Side-chain replacements in a minibinder for an OmpA family protein

The target is an OmpA family protein from Thalassobaculum, or possibly one domain of it: MPKRQEATPASAPVATTSSPAPQPSSQSASGDTTRIAFPGGQSQLPGDAAAKLDPVIAKLKEDSGLRLQLMAYANGDQDGANKARRLSLSRALAVRAYLIDNDIASTRMDVRALGNRADDGPADRVDLVVINR

The starting binder has 90 residues: SKKEIKELKEKLKIAKQLKKDIKKGKYTKEFFANLLLVAEDLDADEEFGALAYITGDQAEEVFKIVFEVIEIKIKKLIKRLKKKLKEAEQ

This is the structural model for those sequences.
Amino acid sequence: MPKRQEATPASAPVATTSSPAPQPSSQSASGDTTRIAFPGGQSQLPGDAAAKLDPVIAKLKEDSGLRLQLMAYANGDQDGANKARRLSLSRALAVRAYLIDNDIASTRMDVRALGNRADDGPADRVDLVVINR
Amino acid sequence: SKKEIKELKEKLKIAKQLKKDIKKGKYTKEFFANLLLVAEDLDADEEFGALAYITGDQAEEVFKIVFEVIEIKIKKLIKRLKKKLKEAEQ
Repeated sequence: MPKRQEATPASAPVATTSSPAPQPSSQSASGDTTRIAFPGGQSQLPGDAAAKLDPVIAKLKEDSGLRLQLMAYANGDQDGANKARRLSLSRALAVRAYLIDNDIASTRMDVRALGNRADDGPADRVDLVVINR
Repeated sequence: SKKEIKELKEKLKIAKQLKKDIKKGKYTKEFFANLLLVAEDLDADEEFGALAYITGDQAEEVFKIVFEVIEIKIKKLIKRLKKKLKEAEQ
């Protein structure tokens, strides 16, 4: 009678709950937001943009599963909403062009030109929101 | 007036540069700044709206389609500015 020494070792990888990222920690696989403030009325990248954008570029290069949402805003009242949207678009596309020049694939970036709809923070800005697929 | 002529000449210069950039497919941050300077003269709110919400997967095709239309509108703007400039200089 052959001996069954089946300790079932193939069926018990104990690491199944090794989701060692404890789910109670605020799990934000894409919780990073980088904010670039713009002078009023301008869409040209400010002088400190590279210092803020370079860490985002490095993060995207380290993890090809990450995407970026460019949320752009511009100051304006209700009568200037179309102008604010056009300014915010120009800001988002300026940041996007910078990232493409730094070898970030354009397919990884979404544009959201939100104009004067900033609820929180400076009205003249672009937020770079890192998103995990 | 002299002020009007100066403004028309500046807009015309910007519009011609935009046309050149679109023809070459050159969409730099300077391009978008220049586009903003003439945006109210282009009657292009639908085109700007299409650019305002772009997923990365769609961006290349959306840019191609949208800037073909914007180029047509820039050509029309150039014609209008040349006519206004000629009339203002008489």

All structures and binding changes here are computed predictions, not laboratory measurements.

The binder's Leu51, in helix 3, rests on the target's Leu89, and its loop residue Tyr53 lies against the target's Arg112 and Leu114. With tryptophan in place of Leu51 and phenylalanine in place of Tyr53, how does the mutant compare with the starting design?

It is predicted to bind far worse, and no reliable complex emerges. The bulky indole may not fit where leucine did, or the tyrosine hydroxyl may be missed, but the effects cannot be separated. The starting design remains the best design so far.

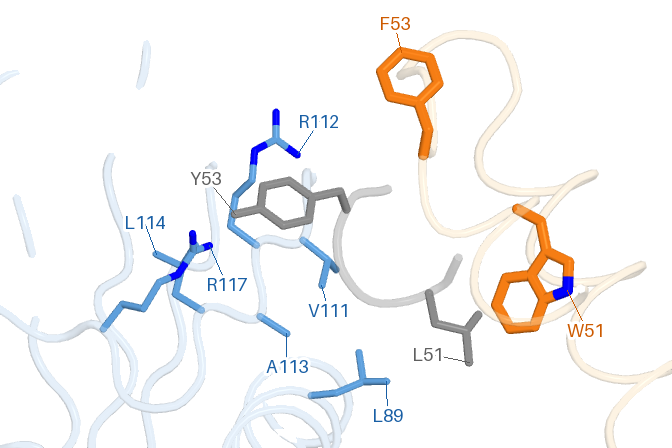
Tryptophan at binder position 51 and phenylalanine at 53, overlaid on the earlier complex near the target's Leu89, Arg112 and Leu114, with old side chains gray, new ones orange and target residues blue. Dashes in these pictures mark polar contacts in a single prediction; the text goes by what most predictions agree on, which may be fewer bonds.

Ala52, in the binder's helix 3, forms a backbone-to-backbone hydrogen bond with the target's Ala113. Is binding up, down or flat with lysine in place of Ala52?

Sharply down, the prediction says, with no dependable placement of the binder. A long, positive side chain may be hard to accommodate where the backbones meet, especially with target arginines nearby. Alanine stays.

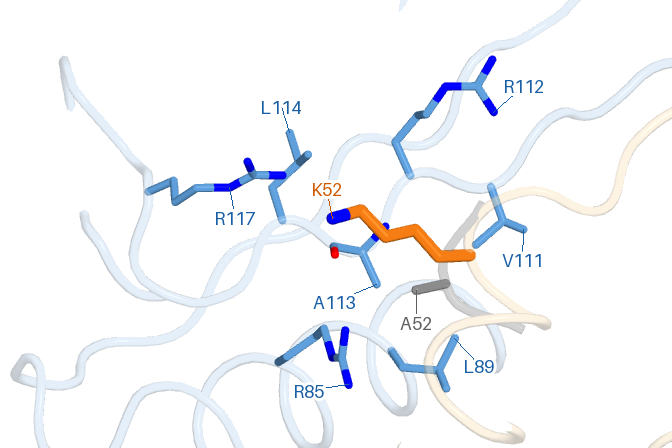
Lysine at binder position 52, overlaid on the earlier complex near the target's Arg85, Arg112 and Ala113.

In the binder's helix 2, Ala33 grazes the target's Ser43 and Ser90, while Glu40 forms a salt bridge with the target's Arg86. Are asparagine in place of Ala33 and aspartate in place of Glu40 together positive, negative or null for affinity?

Null, by prediction. Asn33 hydrogen-bonds to the target's Ser43, and Asp40 pairs with the target's Lys83 as well as Arg86. The new polar contacts may only repay the cost of shedding water, or one replacement may offset the other. This mutant is set aside.

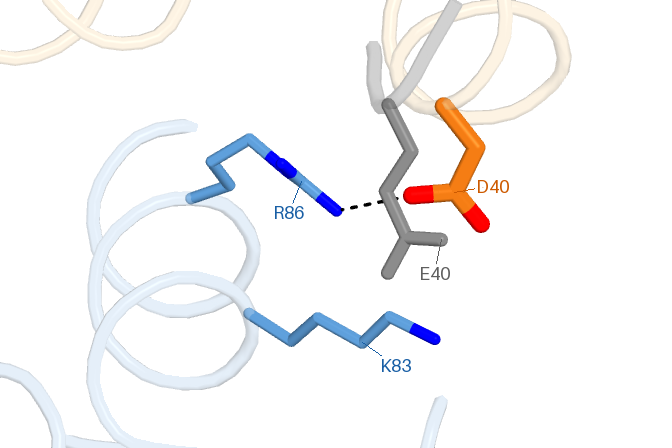
Aspartate at binder position 40, with the target's Lys83 and Arg86.

Leu36, in the binder's helix 2, leans on the target's Arg86 and Leu87, and the binder's loop residue Thr55 only brushes the target's Met109 and Asp110. Do glycine in place of Leu36 and asparagine in place of Thr55 help or hurt?

They help predicted binding, and this mutant becomes the best design so far. The Gly36 backbone hydrogen-bonds to the target's Ser90, and Asn55 to the target's Arg112. The binder's Phe32 loses its own bond to Ser90 but gains packing on the target's Ala94 and Ala97. The binder's Lys29 reaches the target's Tyr98, while its Glu40 loses the salt bridge. Removing the leucine may let helix 2 settle closer, though either replacement could account for the gain.

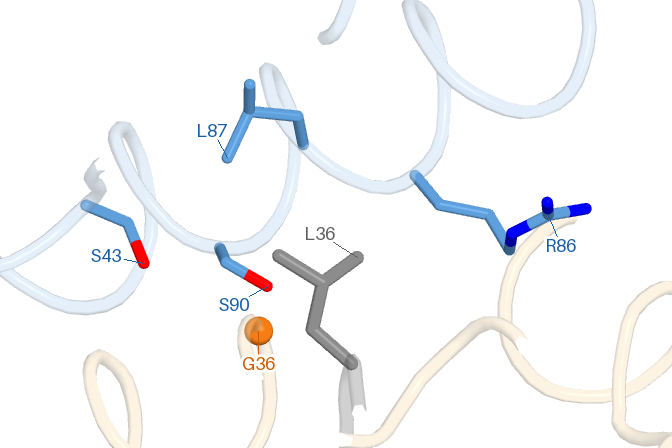
Glycine at binder position 36, with the target's Arg86, Leu87 and Ser90.

The binder's Glu40 now merely rests against the target's Arg86. Is there any binding benefit from aspartate in place of Glu40 on its own?

Yes, a predicted benefit, and Asp40 joins the best design so far. It packs against the target's Lys83 and forms salt bridges with Lys83 and Arg86. The shorter side chain seems to put its charge where both can reach it. Its earlier neutral showing came alongside Asn33, and when glutamate still had a salt bridge, which may explain the difference.

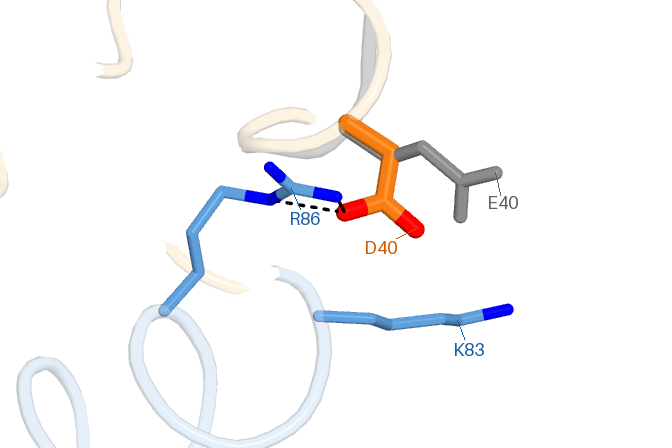
Aspartate replacing glutamate at binder position 40, beside the target's Lys83 and Arg86.

The binder's Ala33 now sits against the target's Gln44, and Phe63, in the binder's helix 4, lies on the target's Leu93 and Arg96. Are arginine in place of Ala33 and methionine in place of Phe63 likely to strengthen binding?

No, they are predicted to weaken it greatly, and both are dropped. Arg33 hydrogen-bonds to the target's Gln44, but Met63 hardly reaches the target's Arg96, and the binder's Lys29 leaves the target's Tyr98. Crowding at 33 or thinner packing at 63 could be responsible.

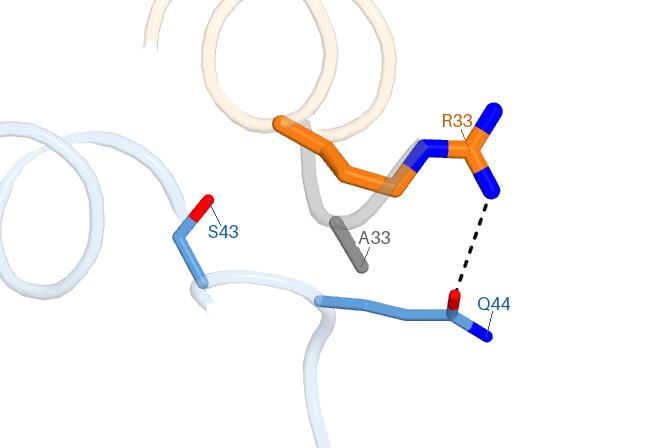
Arginine at binder position 33, with the target's Ser43 and Gln44.

Ala39, in the binder's helix 2, touches the target's Arg86. With leucine in place of Ala39, how does the mutant compare with the best design so far?

It is predicted to bind comparably. Leucine also rests on Arg86, but the binder's Phe48 loses contact with that arginine, so one nonpolar contact may simply be traded for another. Alanine is retained.

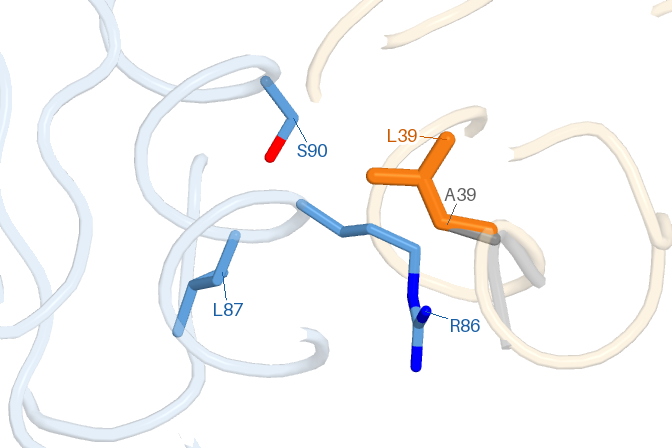
Leucine at binder position 39, with the target's Arg86, Leu87 and Ser90.

The binder's loop residue Ile54 hydrogen-bonds through its backbone to the target's Arg112 and to the backbone of the target's Val111. Is binding up, down or flat with lysine in place of Ile54?

Down, in the model. The bond to Val111 survives, but the one to Arg112 goes. A positive charge is plausibly unwelcome near the target's arginines, and lysine is less suited to nonpolar packing. Isoleucine stays.

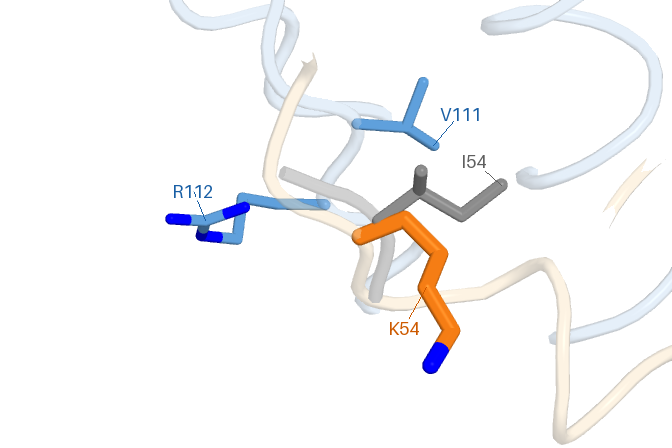
Lysine at binder position 54, with the target's Val111 and Arg112.

The binder's Ala33 is still nestled against the target's Gln44. Is phenylalanine in place of Ala33 positive, negative or null for affinity?

Strongly negative, as computed, so it is discarded. The binder shifts, and the ring only skims the target's Ser43 and Gln44. The binder's Phe32 comes off the target's Ala94 and Ala97, and its Lys29 off the target's Tyr98. There appears to be little room here, which would also fit the result with arginine and the tolerance of the smaller asparagine.

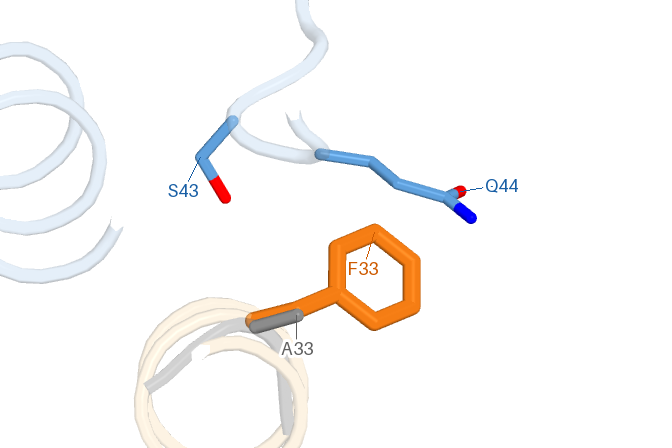
Phenylalanine at binder position 33 near the target's Ser43 and Gln44, with the old binder overlaid on the new complex.

The binder's Ala39 lies against the target's Arg86. Does valine in place of Ala39 help or hurt?

It hurts predicted binding and is not kept. Valine still touches Arg86, and the binder's Phe32 gains a backbone hydrogen bond to the target's Ser43, but its Lys29 slips off the target's Ala94. Since the larger leucine is tolerated, size is an unlikely cause. Valine branches right next to the backbone, which tends to suit helices poorly.

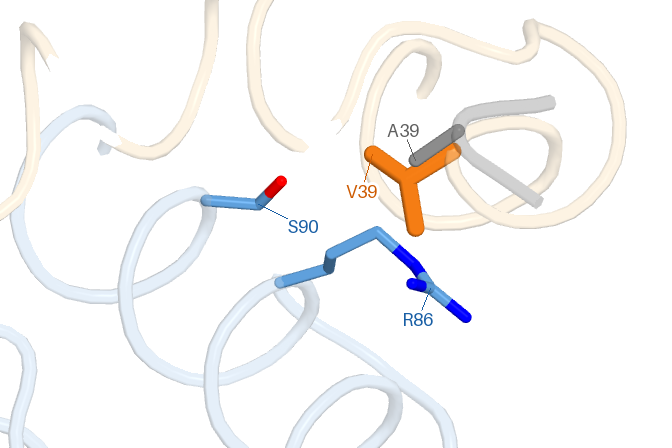
Valine at binder position 39, with the target's Arg86 and Ser90.

In the binder's loop, Ile54 makes backbone hydrogen bonds to the target's Val111 and Arg112, and Asn55 also bonds to Arg112. Is there any binding benefit from lysine in place of Ile54 together with tyrosine in place of Asn55?

None. The pair is a large predicted liability, yields no trustworthy complex and is dropped. Lysine alone costs less, so tyrosine probably adds to the damage, perhaps through its bulk or the loss of asparagine's hydrogen bond.

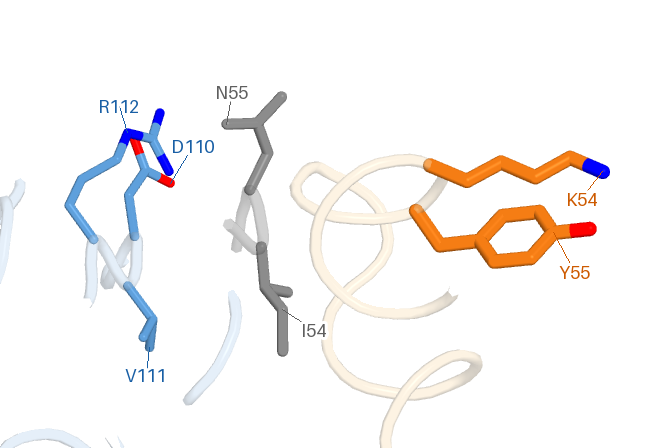
Lysine at binder position 54 and tyrosine at 55, overlaid on the earlier complex near the target's Asp110, Val111 and Arg112.

Ala59, in the binder's helix 4, makes only glancing contact with the target's Arg96. Is glutamate in place of Ala59 likely to strengthen binding?

No, it is expected to weaken it severely, so alanine stays. Yet Glu59 forms a salt bridge with Arg96 and both packs against and hydrogen-bonds to the target's Ser106, while the binder's Asn55 gains contact with the target's Asp110. These contacts do not explain the loss, though partly burying a charge could be costly.

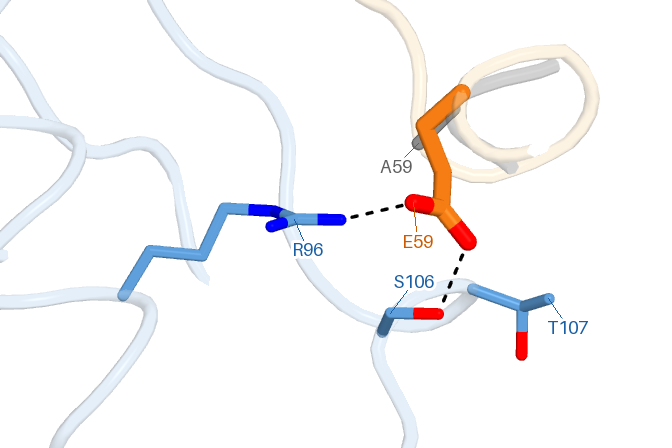
Glutamate at binder position 59, with the target's Arg96, Ser106 and Thr107.

The binder's Asn55 holds the target's Arg112 by a hydrogen bond. With proline in place of Asn55, how does the mutant compare with the best design so far?

It is predicted to bind much worse and is set aside. Pro55 just skims the target's Met109 and Asp110. The binder's Ile54 gains packing on the target's Val111 but loses its backbone bond to Arg112. Proline cannot donate a hydrogen bond, and its rigid ring probably distorts the loop along the target's strand.

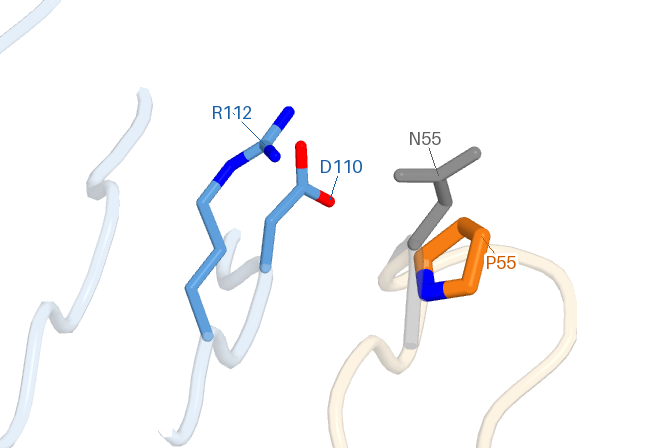
Proline at binder position 55, with the target's Asp110 and Arg112.

Glu60, in the binder's helix 4, has only faint contact with the target's Ser106. Is binding up, down or flat with aspartate in place of Glu60?

Up, by prediction, making this the best design so far. Asp60 forms a salt bridge with the target's Arg96 and a hydrogen bond to Ser106. The shorter acid seems better positioned, with less flexibility to give up. Glutamate at 59 reaches the same partners with the opposite result, so placement appears to matter more than the list of bonds.

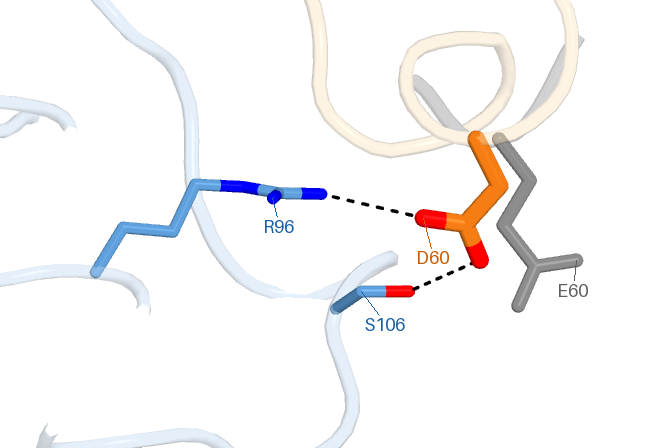
Aspartate at binder position 60, with the target's Arg96 and Ser106.

Glu30, in the binder's helix 2, has no lasting contact with the target. Is lysine in place of Glu30 positive, negative or null for affinity?

Strongly negative in the prediction, so glutamate stays. Lysine makes no lasting contact either, leaving the loss unexplained by contacts. Reversing the charge might unsettle the lysine-rich binder or reduce its attraction to a positive target surface.

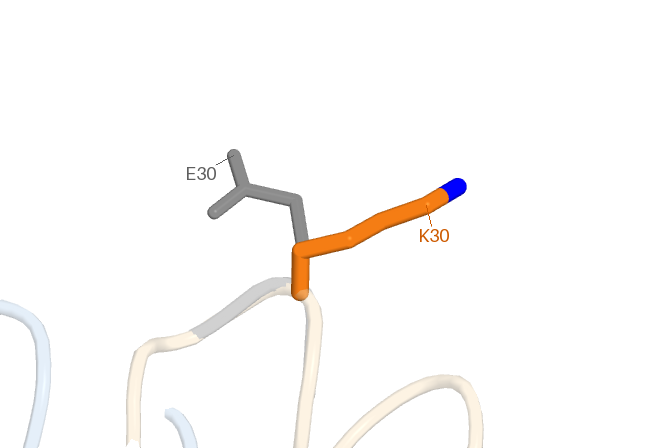
Lysine at binder position 30, with no target residue close enough to be drawn.

The binder's Ile54 continues to hold the target's Val111 and Arg112 through its backbone. Does phenylalanine in place of Ile54 help or hurt?

It hurts predicted binding badly and is discarded. The backbone bonds persist, and the ring packs against the target's Leu93, Arg96 and Val111. However, the binder's Asp60 loses its bonds to the target's Arg96 and Ser106, suggesting that the ring wins space at the expense of its neighbours.

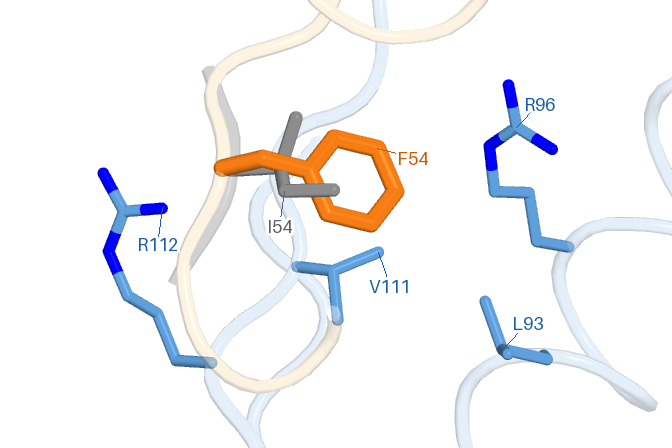
Phenylalanine at binder position 54, with the target's Leu93, Arg96, Val111 and Arg112.

Lys29, in the binder's helix 2, lies across the target's Leu45, Ala94 and Tyr98, while the binder's Ile54 bonds to the target's Val111 and Arg112. Is there any binding benefit from alanine in place of Lys29 together with leucine in place of Ile54?

Yes, a predicted benefit, and both enter the best design so far. Ala29 keeps the contacts with Leu45 and Ala94 but gives up Tyr98. Leu54 preserves the backbone bonds and adds packing on Val111. Alanine may spare a nonpolar patch a charge, and leucine may fit without phenylalanine's bulk, but neither is tested alone.

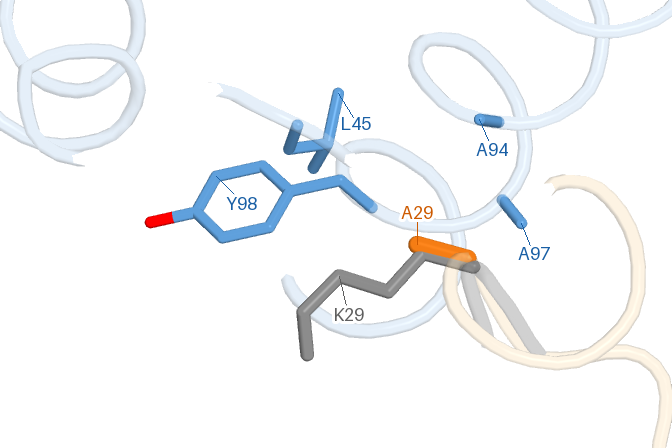
Alanine at binder position 29, with the target's Leu45, Ala94, Ala97 and Tyr98.

The binder's Phe63 now only grazes the target's Arg96. Is methionine in place of Phe63 likely to strengthen binding?

No, it is predicted to be about neutral, and phenylalanine stays. Met63 rests on the target's Leu93, so either nonpolar side chain seems adequate. This points toward Arg33 as the trouble in the earlier pairing, although the surrounding design has since changed.

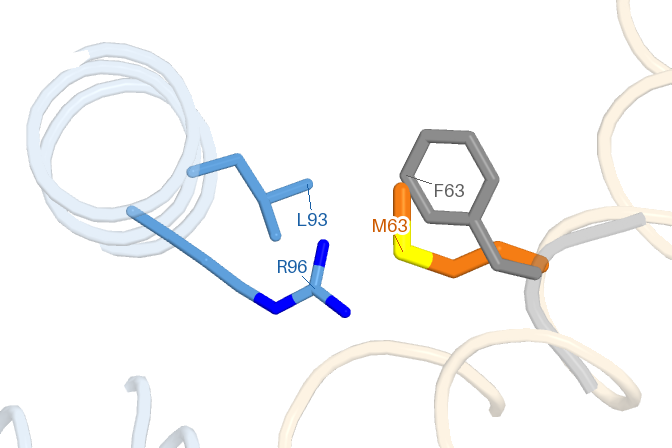
Methionine at binder position 63, with the target's Leu93 and Arg96.

The best design overall carries Ala29, Gly36, Asp40, Leu54, Asn55 and Asp60. It is predicted to bind far better than the starting design, with a confidently modelled interface.

Its sequence is: SKKEIKELKEKLKIAKQLKKDIKKGKYTAEFFANLGLVADDLDADEEFGALAYLNGDQADEVFKIVFEVIEIKIKKLIKRLKKKLKEAEQ

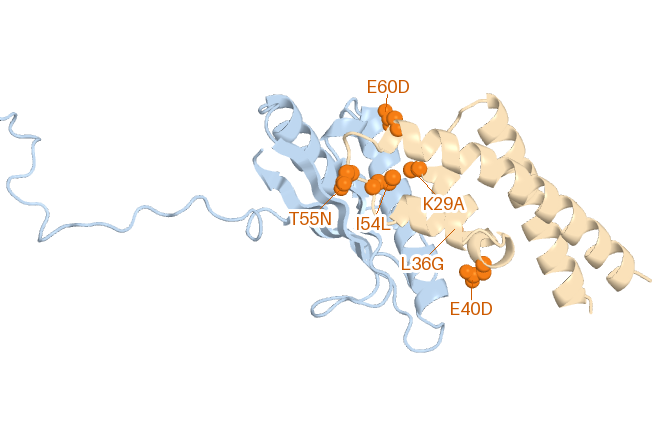
The whole final complex, with the target pale blue, the binder pale orange and side chains that differ from the start as orange spheres.

What does this target want from a binder?

The predictions favor a close-fitting helix 2, with small residues at binder positions 29, 33 and 36, and Phe32 spread over the target's Leu93, Ala94 and Ala97. The binder's Phe48 and Leu51 cover the target's Leu89. Short acids suit the polar edges: the binder's Asp40 meets the target's Lys83 and Arg86, its Asp45 also pairs with Arg86, and its Asp60 bonds to the target's Ser106, though its bridge to the target's Arg96 is absent from the final model.

They also favor backbone pairing of binder residues 52, 54 and 56 with the target's strand at Ala113, Val111 and Met109. Around that pairing, the binder does best with alanine at 52, a medium aliphatic side chain at 54 and asparagine at 55 for the target's Arg112.

On the binder, the predictions argue against bulk at 33, aromatic enlargement at 54, valine at 39, proline at 55, glutamate at 59 and lysine at 30, 52 or 54. New contacts alone are a poor guide, since several mutants gain them while losing predicted affinity.